Mutations in a nanobody designed against a fungal glutaredoxin domain

Target, a glutaredoxin domain-containing protein from Fungi incertae sedis: MPVKKLLLDLIQKNSTMVFSKSYCPFCNTAKKALSQHKYDFKALELDLEPNGDKIQAQLQALTGQTTVPNIFINQKHIGGCDALLKKLSLENV

Starting nanobody: EVQLVESGGGLVQTGGSLRLSCTASGSFSRIGEMGWYRQVPGTQYELVAGISSSGATIYEDSVKGRFTISRDNAKNTLYLQMNSLKPEDTGMYYCAGQRRSAPDASWGQGTQVTVSS

Predicted starting complex, target first:
């Protein structure tokens, strides 16, 4: 199925991958936090993707997380904005 | 669902201070990340400050050192202390929060901040 392959490829190819929605305030917050901590990241805006709902369903199946942002760093599932802010605060930059 | 209500906006002179409050209808213990956003007429919404459930904070560069976000979980209230206000801080300020189980963030109705020269 192209949706699952797309999802896994994005996670594998990007050191930081953010599954996002363009209208989501905490997706915006997560992206700002990553930029301030000098992370290069790719974002996919699920609300703008033709198969966004299917991609989000695959993310839920893979991770158990139903919300955006849904963030992977070095192919590991970090979680959402709350988890990201905590992780970045421990890096002291 | 959670309902968020902002207060504390108003008209203030350059250099002045305001404290915004955002009170939730439910317990903050189920709300993970929260934040303040603002919209200046003719622009997109921008992050002002965010705070995690653990207290980790983030600030837009233009407000760093002047604004302080905090949350009081016992009072179910999010705060934004705004010092050294500038005319470019003028805009509608919105509180947002997301319960960990909810698919979408909840937004307040906004409170107007106007900084006169």
């Amino acid at each position: 199925m192209p949706v699952k392959k797309l999802l896994l490829d994005l996670i594998q190819k990007n050191s930081t991958m953010v599954f996002s929605k363009s209208y989501c305030p905490f997706c915006n917050t997560a992206k700002k936090a990553l930029s301030q901590h000098k992370y290069d990241f790719k974002a996919l805006e699920l609300d703008l993707e033709p198969n966004g709902d299917k991609i989000q369903a695959q993310l839920q199946a893979l991770t158990g997380q139903t919300t955006v942002p849904n963030i992977f760093i070095n192919q590991k599932h970090i979680g959402g904005c709350d988890a990201l802010l905590k992780k970045l605060s421990l890096e002291n930059v | 669902e959670v309902q968020l209500v902002e207060s504390g906006g108003g008209l203030v002179q350059t250099g002045g201070s305001l404290r915004l409050s955002c009170t939730a209808s439910g317990s903050f213990s189920r709300i993970g990340e929260m934040g303040w956003y603002r919209q200046v007429p003719g622009t997109q919404y921008e992050l002002v400050a965010g705070i995690s459930s653990s207290g980790a904070t983030i600030y837009e560069d233009s407000v760093k050192g002047r604004f302080t976000i905090s949350r009081d979980n016992a009072k179910n209230t999010l705060y934004l202390q705004m010092n050294s206000l500038k005319p470019e801080d003028t805009g509608m300020y919105y509180c947002a929060g997301q319960r960990r189980s909810a698919p979408d963030a909840s937004w307040g109705q906004g409170t107007q901040v106007t900084v006169s020269s």

The target site comprised a helical stretch from Pro25 to Gln36, another from Cys81 to Ser89, and nearby loop residues including Thr66 to Val68. The nanobody met it with framework residues and all three CDRs. Numbering is sequential along each chain, and every mutation is in the nanobody. All structures and effects on binding were computed, not measured. Each candidate was made from and compared with the current lead, initially the starting nanobody.

The first candidate, S52T, changed a CDR2 serine resting against target Asp82 and Leu85. Predicted binding was greatly reduced. Threonine kept both contacts, but neighbouring Ser53 lost its side-chain hydrogen bond to Asp82, suggesting that the β-branched residue crowded the loop.

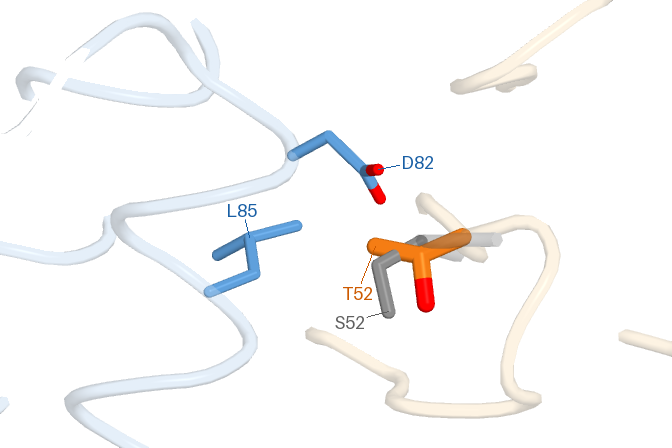
S52T beside Asp82 and Leu85, with the old side chain in gray, the new in orange and target residues in blue. These views use one predicted model apiece and draw its polar contacts as dashes; the text counts only contacts that most of the models share.

S52N replaced the same serine and left predicted binding essentially unchanged. Asparagine retained the contacts and hydrogen-bonded to the Asp82 backbone, while binder Arg100 lost its salt bridge to Asp82. Gain and loss may have cancelled.

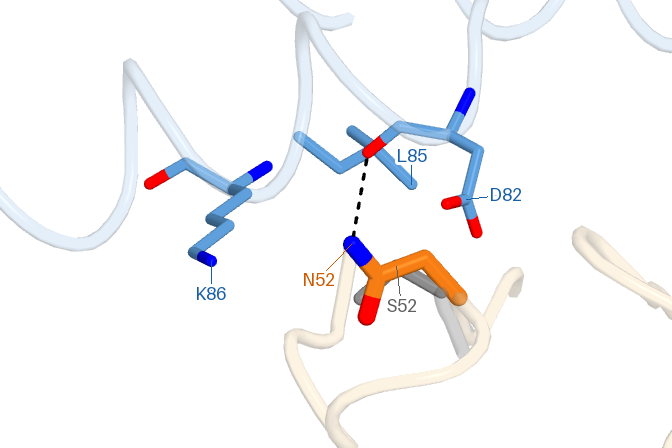
S52N with target Asp82, Leu85 and Lys86.

E33M altered a CDR1 glutamate lying against target Phe26, Cys81 and Asp82, close to the aspartate's like charge. Predicted affinity rose, and this became the current lead. Methionine kept those contacts and reached Leu85, while binder Tyr37, Ser54 and Ile58 gained contacts with Phe26, Lys86 and Thr29, respectively. It probably both relieved repulsion and suited the largely nonpolar surroundings.

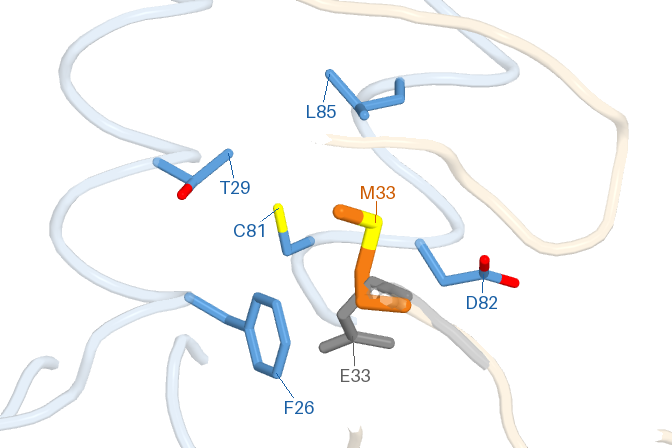
E33M among target Phe26, Thr29, Cys81, Asp82 and Leu85.

R100Y exchanged a CDR3 arginine that, in this lead, only grazed target Thr67 and Asp82. The mutation was predicted to be tolerated. Tyrosine was equally peripheral, and the loss of the recent Ser54 and Ile58 contacts had little apparent cost.

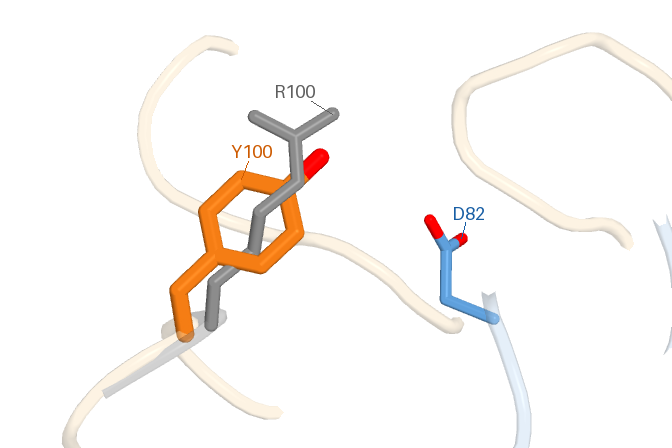
R100Y near target Asp82.

In CDR2, I58S replaced an isoleucine nestled among target Thr29, Lys32, Ala33, Gln36 and Leu85. Predicted binding was much weaker. Serine scarcely reached these residues, and the Tyr37 contact with Phe26 and Ser54 contact with Lys86 disappeared. Isoleucine's nonpolar bulk probably filled the space between the helices, which a small polar group could not.

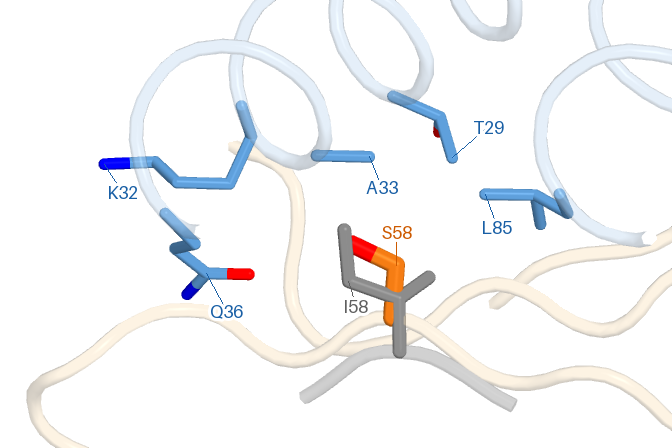
I58S with target Thr29, Lys32, Ala33, Gln36 and Leu85.

G97S added a side chain to a CDR3 glycine in marginal contact with target Phe26. Predicted affinity stayed about level. Serine remained marginal, and a new hydrogen bond from binder Gln98 to the Val68 backbone brought no evident benefit.

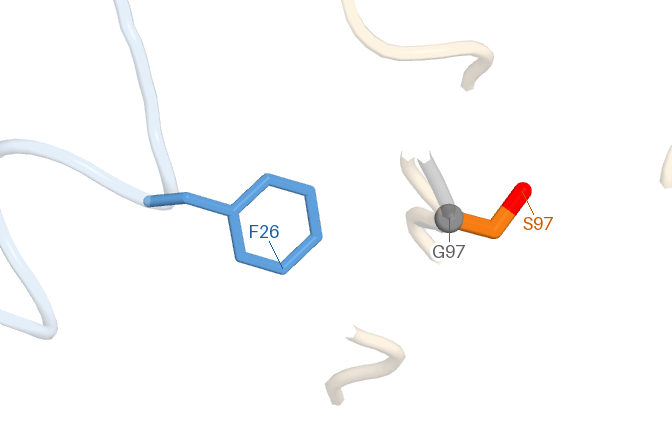
G97S beside target Phe26.

S101M changed a CDR3 serine whose backbone hydrogen-bonded to target Thr66. This was predicted to be tolerated. Methionine merely brushed Thr66 and Thr67 without that bond, which therefore seemed dispensable.

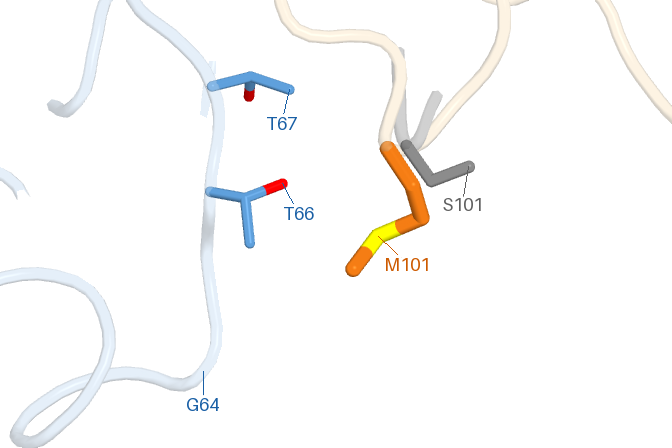
S101M near target Gly64, Thr66 and Thr67.

A56N enlarged a CDR2 alanine touching target Leu85. Predicted binding showed no clear change. Asparagine kept Leu85, reached Lys86 and hydrogen-bonded to Ser89. These gains were perhaps offset nearby, where binder Ser52 left Leu85, Ser54 left Lys86, and Ser53 lost its backbone hydrogen bond to Asp82.

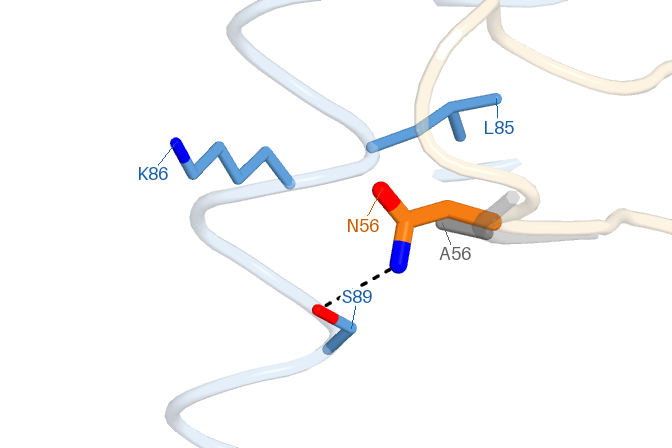
A56N with target Leu85, Lys86 and Ser89.

G97D placed an aspartate at the glycine bordering target Phe26. Predicted affinity fell sharply. Aspartate itself hardly touched Phe26, but binder Ala105 lost contact with Pro25 and Phe26, although the Met33 backbone gained a hydrogen bond to Asp82. A charge beside this nonpolar patch may have unsettled CDR3.

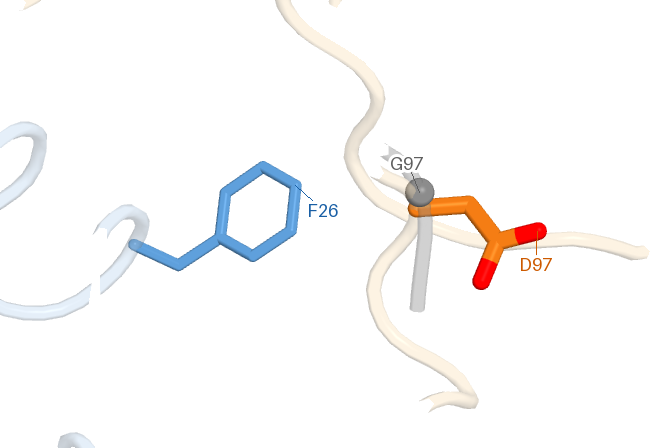
G97D beside target Phe26.

S52Y introduced an aromatic ring at the serine facing target Asp82 and Leu85. It was predicted to be highly damaging. Tyrosine touched Asp82 and Lys86 but not Leu85, binder Ser53 lost its hydrogen bonds to Asp82, and Tyr37 left Phe26. Binder Leu47 and Ala96 gained contacts with Asn28 and Pro25, respectively, suggesting that an oversized ring had shifted the nanobody.

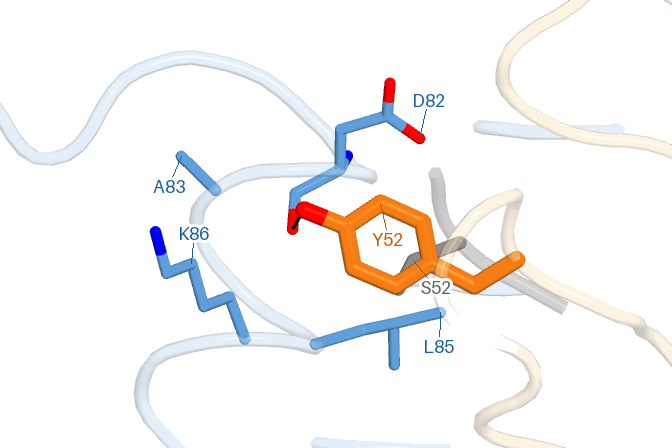
S52Y with target Asp82, Ala83, Leu85 and Lys86.

S52A removed the hydroxyl from that serine beside Asp82 and Leu85. Predicted binding was improved, and the candidate became the current lead, carrying E33M/S52A. The contacts were the same and did not explain the gain. A methyl group may have suited the tight space beside Leu85 without burying a polar group.

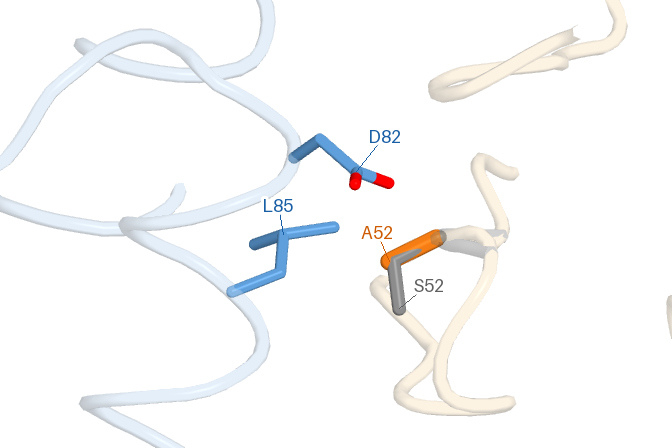
S52A with target Asp82 and Leu85.

With G97N, the glycine at the edge of target Phe26 became asparagine. Predicted binding was about as strong as before. Contact with Phe26 stayed slight, binder Gln98 hydrogen-bonded to the Val68 backbone, and binder Asp61 lost a salt bridge to Lys32. Tolerance of both serine and asparagine pointed to charge, rather than size, as aspartate's problem.

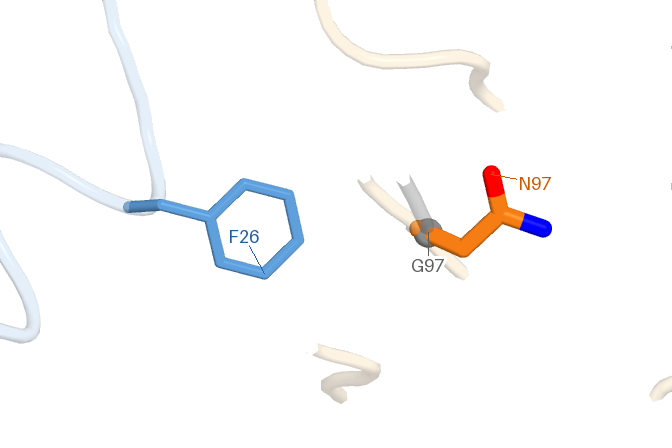
G97N beside target Phe26.

R100E reversed the charge of Arg100, which in this lead formed a salt bridge with target Asp82. Predicted affinity did not move appreciably. Glutamate only skimmed Thr67, suggesting that the bridge had contributed little.

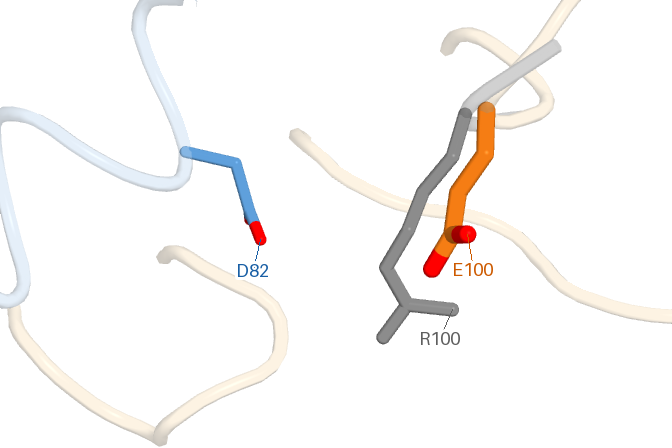
R100E near target Asp82.

R100D put a shorter acid in place of the same bridging arginine. Predicted binding was again unchanged. Aspartate also made only faint contact with Thr67, consistent with an exposed position that could avoid Asp82.

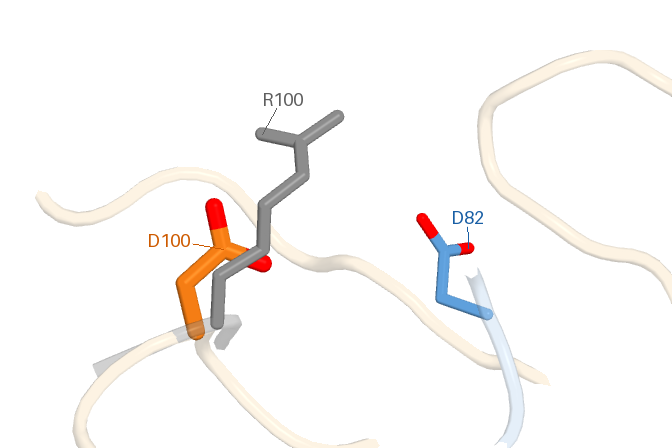
R100D near target Asp82.

S101T modified a serine that by now only lightly touched target Thr66 and Thr67. The mutation was predicted to be tolerated. Threonine made no persistent target contact, and the Asp61 salt bridge to Lys32 was lost, again without evident cost.

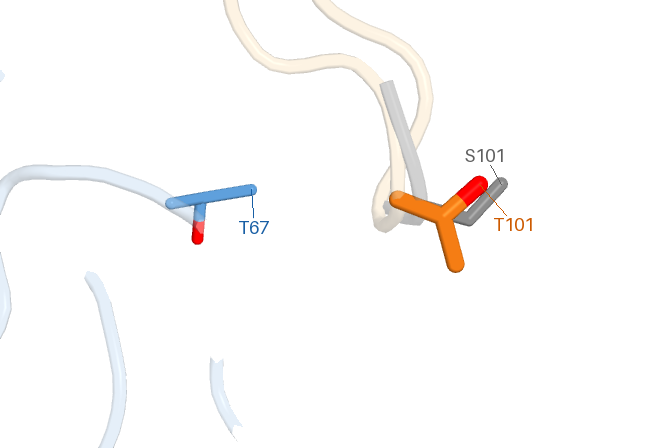
S101T near target Thr67.

A96V enlarged a CDR3 alanine that, in this lead, just reached target Phe26. It was predicted to be advantageous and was retained. Valine sat against both Pro25 and Phe26, while binder Tyr37 gave up its Phe26 contact and hydrogen-bonded to Asn28. The added methyl groups probably filled space over the two nonpolar rings.

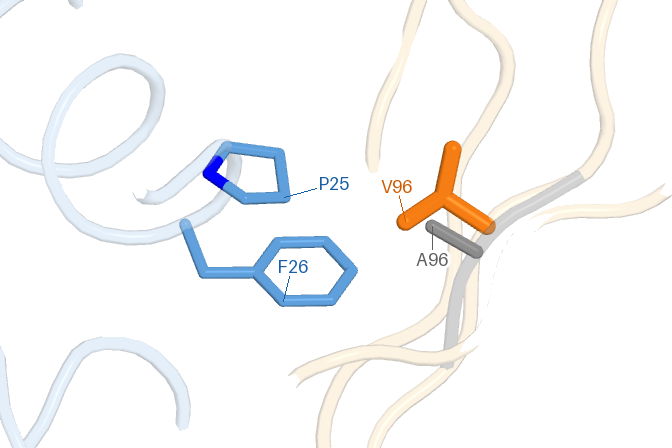
A96V with target Pro25 and Phe26.

The best design overall carried E33M/S52A/A96V. Its predicted binding was much stronger than that of the starting nanobody, and its interface was modelled with confidence.

Final nanobody: EVQLVESGGGLVQTGGSLRLSCTASGSFSRIGMMGWYRQVPGTQYELVAGIASSGATIYEDSVKGRFTISRDNAKNTLYLQMNSLKPEDTGMYYCVGQRRSAPDASWGQGTQVTVSS

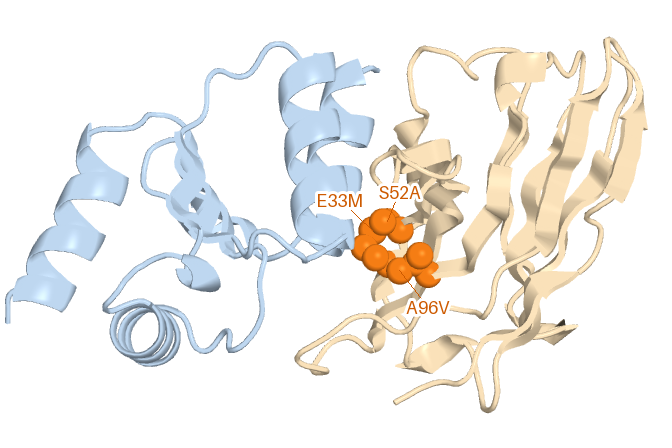
The final complex, with the target in pale blue, the nanobody in pale orange and side chains differing from the start as orange spheres.

For this target, the predictions favored nonpolar side chains sized to their spaces: methionine at binder position 33 against Phe26, Cys81 and Leu85, valine at 96 over Pro25 and Phe26, isoleucine at 58 between the helices, and alanine at 52, where room appeared limited. Binder Tyr37, Leu47, Gln98, Ala105 and Trp107 also covered the first helix. Hydrogen bonds from binder Ser53 to Asp82, Tyr37 to Pro25, Asn28 and Thr29, and Tyr59 and Asp61 to Gln36 completed the interface, along with a salt bridge from Glu60 to Lys32, although none of these binder residues was mutated.

Positions 100 and 101 accepted every substitution tried, and extra hydrogen bonds alone brought no predicted gain. The predictions disfavored acidic residues at 33 and 97, a small polar residue at 58, and β-branched or aromatic residues at 52 that disturbed the hold of Ser53 on Asp82.